# Fitting an antibody to an Acinetobacter transposase

The surface that the antibody covered on this Acinetobacter transposase was built mostly of β-strands. It offered an exposed stretch of backbone near the N-terminus, a hydrophobic patch beside a pair of glutamates, and loops bearing an aspartate and an arginine.

Target sequence, possibly a single domain of the protein: MSKRHILKEVNAKSMCGMEIVVEQIFENTLEKNLTSAEIEQNWLPLSKIVISDKVINLDQDNTFAHPRTGKVFKVLNS

Starting antibody Fv: VH: EVQLVQSGAEVKKPGESLKISCKGSGYKFNEPGDGWVRQMPGKGLEWMGIIDLSDSDTRYSPSFQGQVTISADKSISTAYLQWSSLKASDTAMYYCARTRNTGTSLSFWGQGTLVTVSS VL: DIQMTQSPSSLSASVGDRVTITCRASQSISNKVNWYQQKPGKAPKLLIYAASILLSGVPSRFSGSGSGTDFTLTISSLQPEDFATYYCQQFYSLPLTFGQGTKVEVK

A model of the two together, with the target as the first chain:
Amino acid sequence: MSKRHILKEVNAKSMCGMEIVVEQIFENTLEKNLTSAEIEQNWLPLSKIVISDKVINLDQDNTFAHPRTGKVFKVLNS
Amino acid sequence: EVQLVQSGAEVKKPGESLKISCKGSGYKFNEPGDGWVRQMPGKGLEWMGIIDLSDSDTRYSPSFQGQVTISADKSISTAYLQWSSLKASDTAMYYCARTRNTGTSLSFWGQGTLVTVSS
Amino acid sequence: DIQMTQSPSSLSASVGDRVTITCRASQSISNKVNWYQQKPGKAPKLLIYAASILLSGVPSRFSGSGSGTDFTLTISSLQPEDFATYYCQQFYSLPLTFGQGTKVEVK
């Protein structure tokens, strides 16, 4: 198995300044002979977040619409 | 840090009423749900139902529909599980668990409330 | 209702063993399976979301796979703290249902 995924908490902010916490999917490609420290350093964000038991794709601006309210948020970090 | 604290263990007789609580603190998430899970002595986990703390929308497992009441007081971040008339077969550990956002995946769990119902 | 059948019901293993636990759904459920760990006297802990995605802080020796009806949880090298009961749980449709559990015991 060459790819692994974890959920990490990320902050997201709306145009009006409302902040929420959602989870972003991060990916790691496990290569042979990696140390535990090297594995930890290889987590890269995918353009996918999880909210309300749904995987939602982020737009190219790192934004999504909240599935219940339609309010647009931008993920603040990578 | 999210913490769920459940009310203490209960020893009851058949026919008595009971309401147990689950108080949450430390939430970073906007719309948590509170689920209840039963575990009878030596047995596995059983999903009883869930309440959305934002709007009180409540869903029950068919096995528990009409047998218990799930409710919440959003102002104090507390959910409740309630019986109007306990049976000996209600003897179990009861866990509250909460979602990170509206949904059904149970990310945070309370310590459990042991309910013992015997004559 | 969707039934989740775990296999085996229990197993004995030694520290360092590779452990595989399976879970079968009574209908196709995409990847909508979570895995939980429960140690004696403790509340369950969510390990894996949606078949294969680890929760932050879960050791990388845990992995999950599967789609459709057949799902697996794997511990690549069992540690002393991994002796516990493991549950799968579908979240494809209500009511949510757990598998019956798999107890991993010291050999």

All structures and binding effects were computed, not measured. Antibody residues carry the prefix H: or L: for the heavy or light chain and are numbered sequentially along each; residues without a prefix belong to the target. A script made each variant from the incumbent, the best design up to that point.

## CDR-H3 and the CDR-L2 strand pairing

The first variant was H:R100I/L:I53T. H:Arg100 had formed salt bridges with Glu9 and Glu23, while L:Ile53 had rested against His5, Ile6, Leu7 and Ile25. The variant was expected to be a far weaker binder. It could not be placed reliably on the target. Losing charge pairing and hydrophobic surface together was a plausible cause.

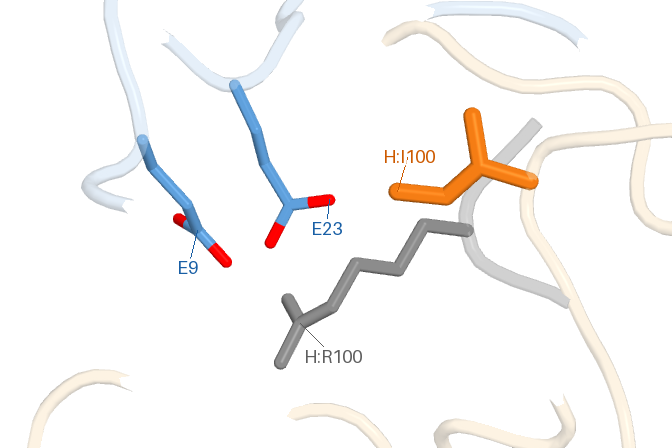
H:R100I overlaid on the earlier design's pose, with the old side chain in gray, the new one in orange, and target residues Glu9 and Glu23 in blue. In every panel, a dashed line is a polar contact in that particular model; the text counts only contacts that most of the models share.

In H:T102Q/L:L54F, the original H:Thr102 had hydrogen-bonded to Ser52 and leaned on Arg68. L:Leu54 had touched Ile6 and paired its backbone with His5 and Leu7. A stronger binder was expected, and this became the incumbent. H:Gln102 only grazed Ser52, His66 and Arg68, whereas L:Phe54 kept the pairing and lay against Arg4. Aromatic rings suit arginine, which may have helped, though neither mutation was tested alone.

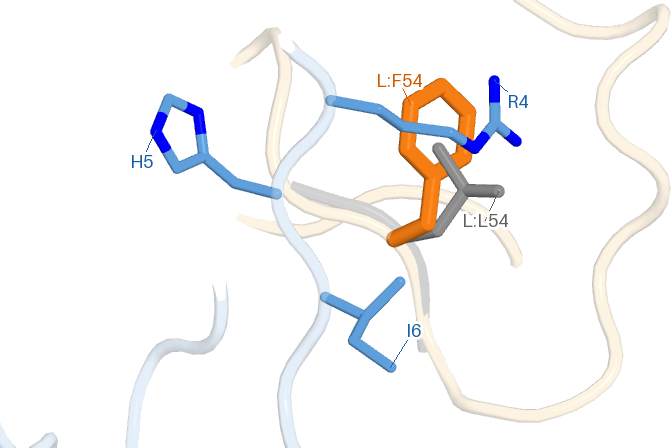
L:L54F beside target Arg4, His5 and Ile6.

L:F54W/L:L55S changed that ring on Arg4 along with L:Leu55, which had brushed Leu7 and Glu23. The result was expected to be a weaker binder. L:Trp54 preserved the pairing and reached Arg4, Ile6 and Trp43, while L:Ser55 skimmed Ile6. These contacts did not explain the decline.

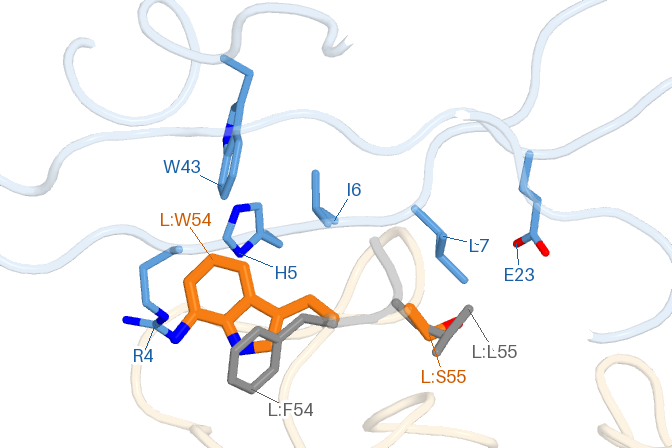
L:F54W/L:L55S with target Arg4 through Leu7, Glu23 and Trp43.

H:Q102P/L:F54L replaced the glutamine lying loosely by Ser52, His66 and Arg68, and the phenylalanine on Arg4. This pair was expected to make a much weaker binder. H:Pro102 met Ser52 and Arg68, but neighbouring H:Asn101 lost its backbone bond to Ser52, and L:Leu54 kept only the backbone pairing. Proline may have distorted CDR-H3, compounding the loss of the ring.

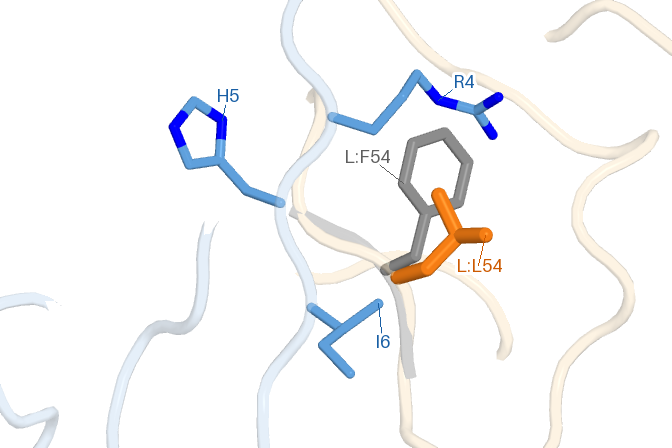
L:F54L near target Arg4, His5 and Ile6.

## The hydrophobic patch and the Arg68 loop

H:S54L/L:Y49W altered a serine with no lasting target contact and a framework tyrosine seated on Leu7 and Val50. Expected to be a stronger binder, it took over as the incumbent. L:Trp49 covered Asp53 and Val55 as well as the tyrosine's partners, while H:Leu54 just reached Arg68. Elsewhere, H:Asp55 gained a salt bridge to Arg68 and H:Ser105 a hydrogen bond to Asp53. The larger ring probably covered the patch better, although its share of the gain was not isolated.

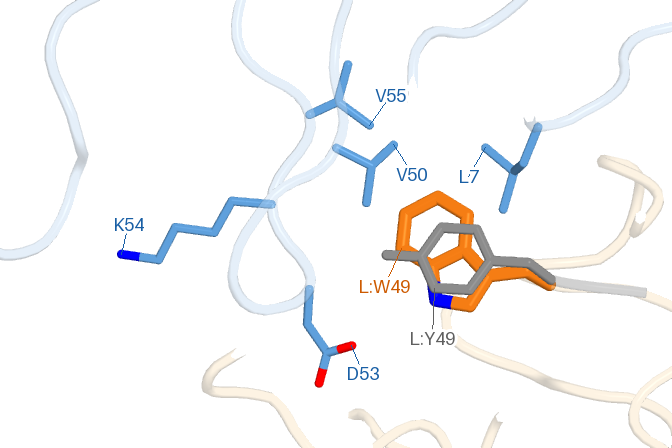
L:Y49W among target Leu7, Val50, Asp53, Lys54 and Val55.

H:N30Q/H:D55E lengthened an asparagine that had grazed Ile20 and the aspartate paired with Arg68. The variant was expected to be about as strong a binder as the incumbent, which stayed. H:Gln30 settled against Ile20, but H:Glu55 made no stable contact, and H:Asp52 also lost its bridge to Arg68. Either the changes offset each other or those bridges contributed little.

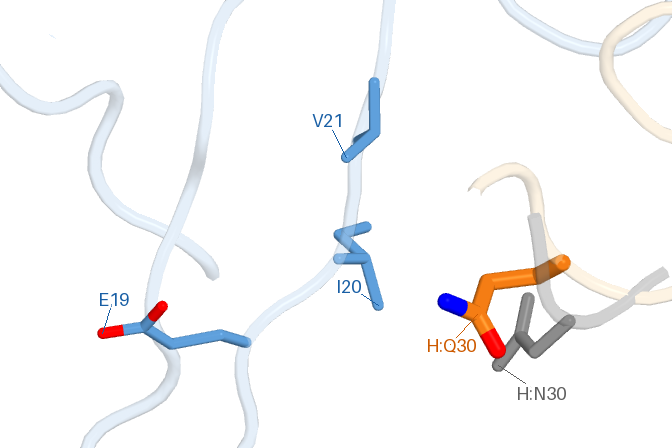
H:N30Q alongside target Glu19, Ile20 and Val21.

## The Ser52 loop and the N-terminal strand

Before H:Q102T/L:F54L, the incumbent's H:Gln102 hydrogen-bonded to Arg68 and, through its backbone, to Ser52, while L:Phe54 rested on Arg4. Restoring the starting residues was expected to give a weaker binder. H:Thr102 bonded to Ser52 through both backbone and side chain. L:Leu54, however, left Arg4, which also lost its hydrogen bonds to the backbone of L:Val58 and L:Pro59. The ring may have helped hold that arginine against the framework.

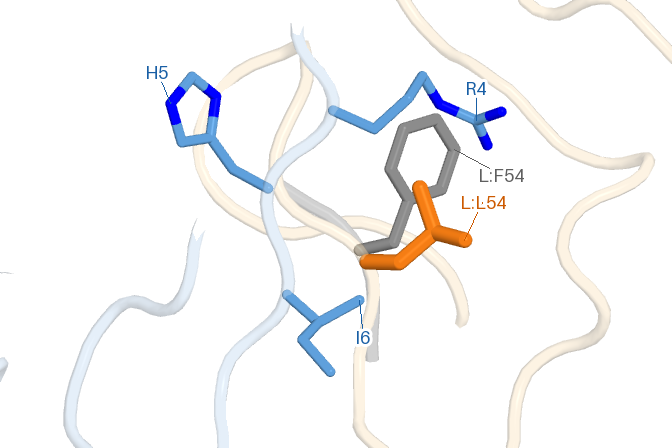
L:F54L with target Arg4, His5 and Ile6.

H:G103N/L:L55F enlarged two lightly engaged residues, the glycine by Ser52 and Asp53 and the leucine by Ile6, Leu7 and Glu23. Neither a stronger nor a weaker binder was expected, and the variant was set aside. H:Asn103 touched Ile51 and bonded to the backbone of Ser52 and Asp53, and L:Phe55 lay on Leu7. Losses nearby, including the bonds from H:Gln102 to Arg68 and H:Ser105 to Asp53, perhaps cancelled these gains.

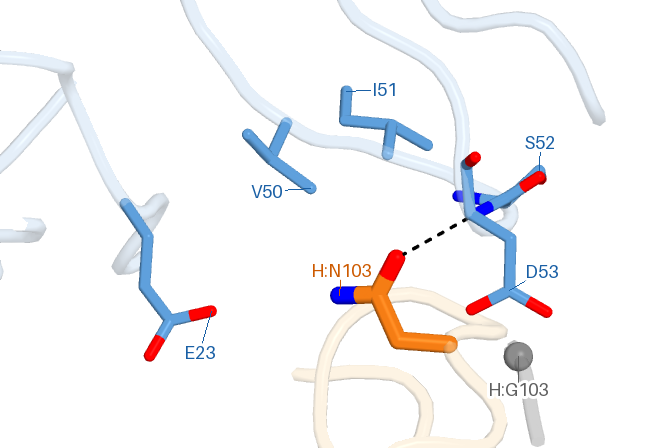
H:G103N amid target Glu23 and Val50 through Asp53.

H:N101D/L:F54L exchanged an asparagine lying on Ile51 and the ring on Arg4. The expectation was a weaker binder. H:Asp101 kept Ile51 and bonded to the Ser52 backbone, while L:Leu54 retained the strand pairing. Arg4 again lost the ring and its bonds to L:Val58 and L:Pro59, a likely cost, though adding negative charge near an acidic surface could also have hurt.

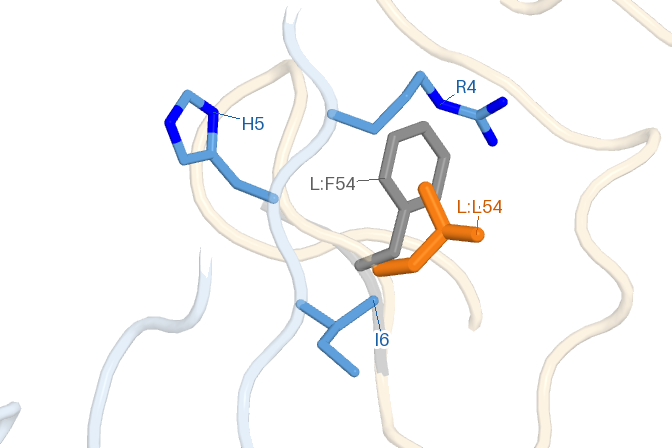
L:F54L next to target Arg4, His5 and Ile6.

H:N101K/L:L55E put charges in place of the asparagine on Ile51 and the leucine skimming Ile6, Leu7 and Glu23. It was expected to be a far weaker binder. H:Lys101 formed a salt bridge with Glu23 and touched Val50 and Ile51, but L:Glu55 sat close to the same glutamate. Repulsion between the carboxylates probably outweighed the new bridge.

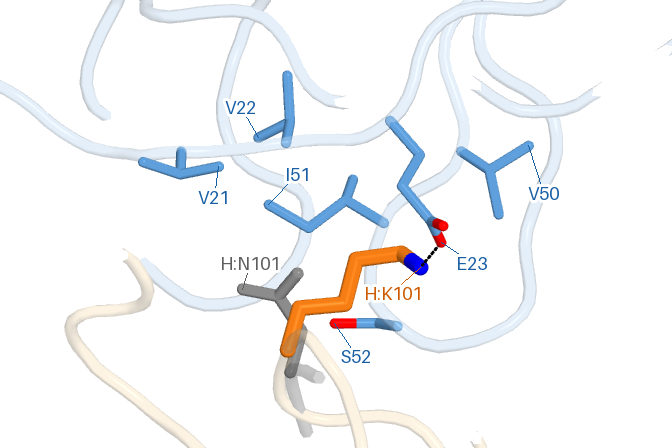
H:N101K with target Val21 through Glu23 and Val50 through Ser52.

H:Q102P/L:W49Y replaced the glutamine bonded to Ser52 and Arg68 and the tryptophan spanning Leu7, Val50, Asp53 and Val55. A much weaker binder was expected. H:Pro102 kept only a backbone bond to Ser52, L:Tyr49 reached only Leu7 and Val50, and H:Arg100 let go of Glu23. Both a constrained loop and poorer coverage of the patch may have contributed.

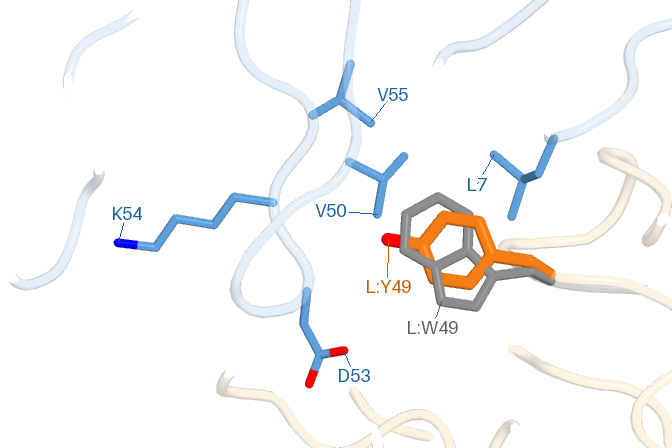
L:W49Y among target Leu7, Val50, Asp53, Lys54 and Val55.

H:N101D/L:F54M revisited the asparagine on Ile51 and the phenylalanine on Arg4. This combination was expected to be a weaker binder. H:Asp101 behaved as before, and L:Met54 kept the pairing but lay on Ile6, while Arg4 lost its bonds to L:Val58 and L:Pro59. Like leucine, methionine seemed unable to stand in for the ring, although the shared aspartate remained another explanation.

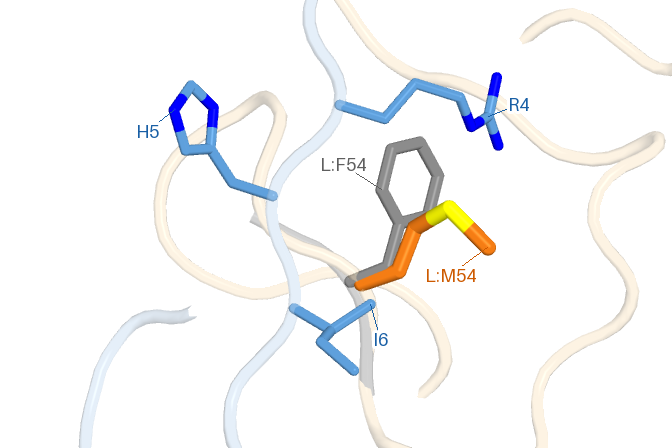
L:F54M beside target Arg4, His5 and Ile6.

In H:G103R/L:F54P, the outgoing glycine had grazed Ser52 and Asp53, and the phenylalanine had combined Arg4 contact with backbone bonds to His5 and Leu7. The variant was expected to be a weaker binder. H:Arg103 bridged to Glu23 and touched Val50 and Asp53, but L:Pro54 held only Leu7. Proline lacks an amide hydrogen, which likely accounted for the broken bond to His5.

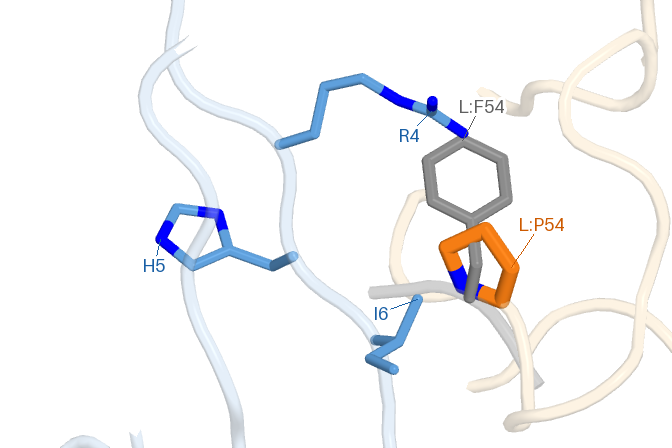
L:F54P near target Arg4, His5 and Ile6.

## Around Glu9, Glu23 and Asp53

H:L54A/H:R100K trimmed the leucine at the fringe of Arg68 and swapped the arginine bridging Glu9 and Glu23. A comparable binder was expected, so the incumbent remained. H:Ala54 had no persistent contact, while H:Lys100 paired with both glutamates. This suggested that positive charge mattered more than arginine's shape, and that H:Leu54 added little.

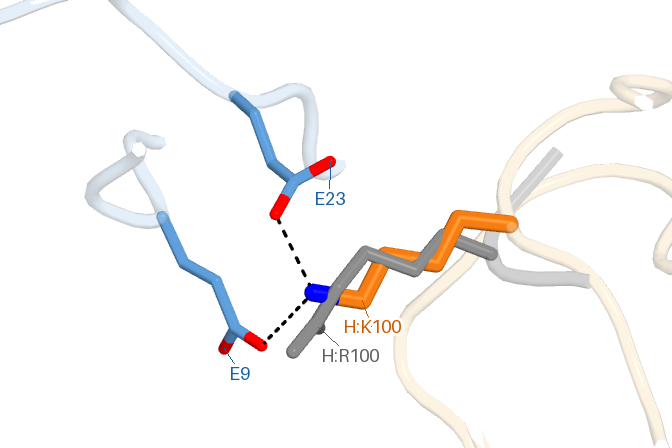
H:R100K with target Glu9 and Glu23.

H:S105Y/L:F91H changed two partners of Asp53, a serine hydrogen-bonded to it and a phenylalanine resting against it. Together they were expected to yield a weaker binder. H:Tyr105 bonded to Glu23 and lay on Val50 instead, and L:His91 scarcely reached Asp53. The new contacts apparently did not repay the looser hold on that aspartate.

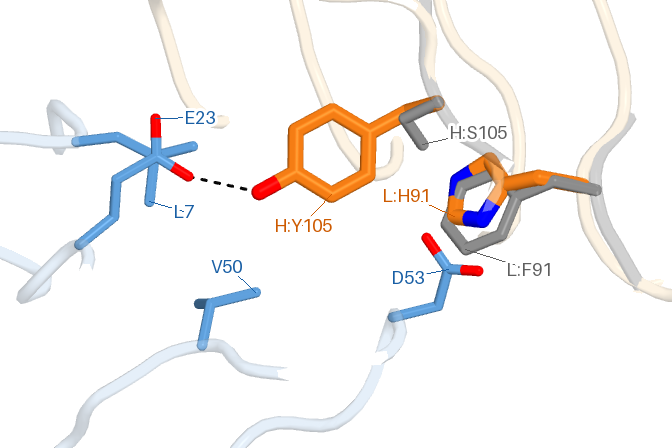
H:S105Y/L:F91H among target Leu7, Glu23, Val50 and Asp53.

H:S105T/H:S107K altered the same serine on Asp53 and another with no regular target contact. This variant was expected to be a stronger binder and became the incumbent. H:Thr105 held Asp53 through both backbone and side chain. H:Lys107 formed salt bridges with Glu9 and Glu23, while H:Arg100 gave up its bridge to Glu23, and CDR-H1 gained contacts with Asn11, Met18 and Glu19. Better charge matching and a firmer hold on Asp53 may both have helped.

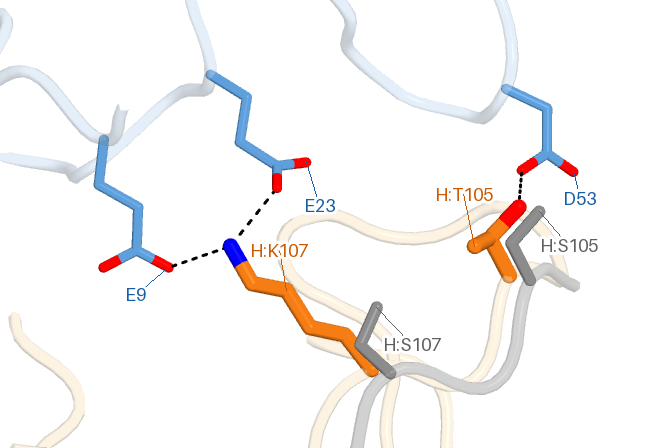
H:S105T/H:S107K with target Glu9, Glu23 and Asp53.

L:S56E/L:F91L replaced a serine whose backbone paired with Leu7 and the phenylalanine on Asp53. It was expected to be a similarly strong binder and was not adopted. L:Glu56 lay against Lys8, and L:Leu91 had no consistent contact. The ring may have been dispensable, or a glutamate near lysine may have compensated.

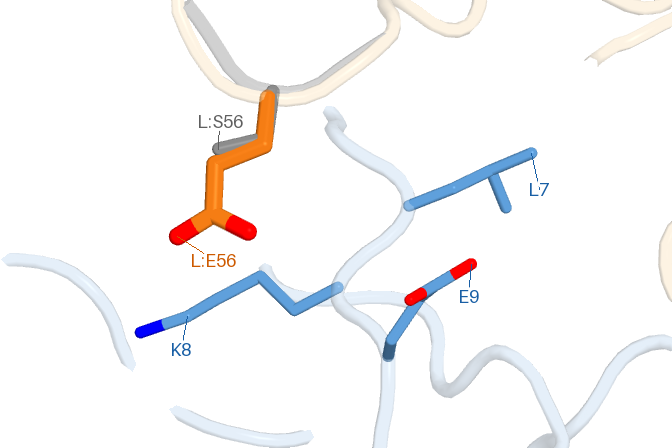
L:S56E alongside target Leu7, Lys8 and Glu9.

## The whole interface

The best design carried H:S54L/H:T102Q/H:S105T/H:S107K/L:Y49W/L:L54F and was expected to be a far stronger binder than the starting antibody. Its interface was predicted with confidence.

Final sequence: VH: EVQLVQSGAEVKKPGESLKISCKGSGYKFNEPGDGWVRQMPGKGLEWMGIIDLLDSDTRYSPSFQGQVTISADKSISTAYLQWSSLKASDTAMYYCARTRNQGTTLKFWGQGTLVTVSS VL: DIQMTQSPSSLSASVGDRVTITCRASQSISNKVNWYQQKPGKAPKLLIWAASIFLSGVPSRFSGSGSGTDFTLTISSLQPEDFATYYCQQFYSLPLTFGQGTKVEVK

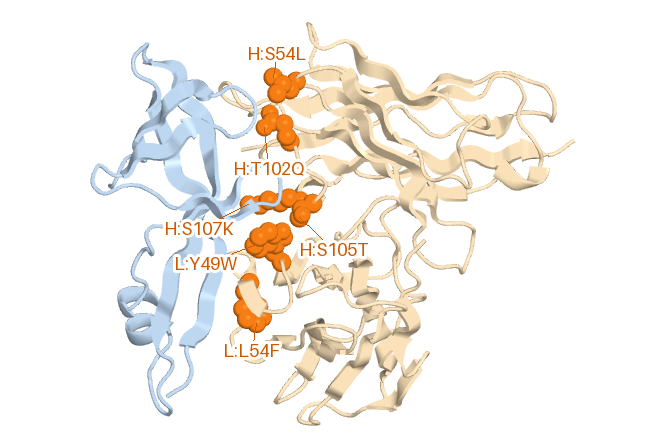
The final complex, with the target in pale blue, the antibody in pale orange, and side chains that differ from the start as orange spheres.

The predictions favored positive charge facing Glu9 and Glu23, supplied by arginine or lysine at H:100 and lysine at H:107. They favored small hydroxyl side chains at Asp53, as in H:Thr104 and H:Thr105, and a broad aromatic, L:Trp49, across Leu7, Val50 and Val55. Along the N-terminal strand, the preferred arrangement had hydrophobic L:Ile53 beside L:Phe54, whose backbone paired with His5 and Leu7 while its ring met Arg4. Contacts from CDR-H2 to Arg68 appeared more negotiable.

The predictions disfavored variants that removed the charge at H:100, put proline at H:102, charged H:101, placed an acid at L:55 near Glu23, or brought a bulky ring to H:105. Every variant replacing L:Phe54 also fell behind, even the one with tryptophan. Because mutations came in pairs, these preferences remained inferences. Overall, the predictions favored adding contacts while preserving the strand pairing, the charge match and the hold on Asp53.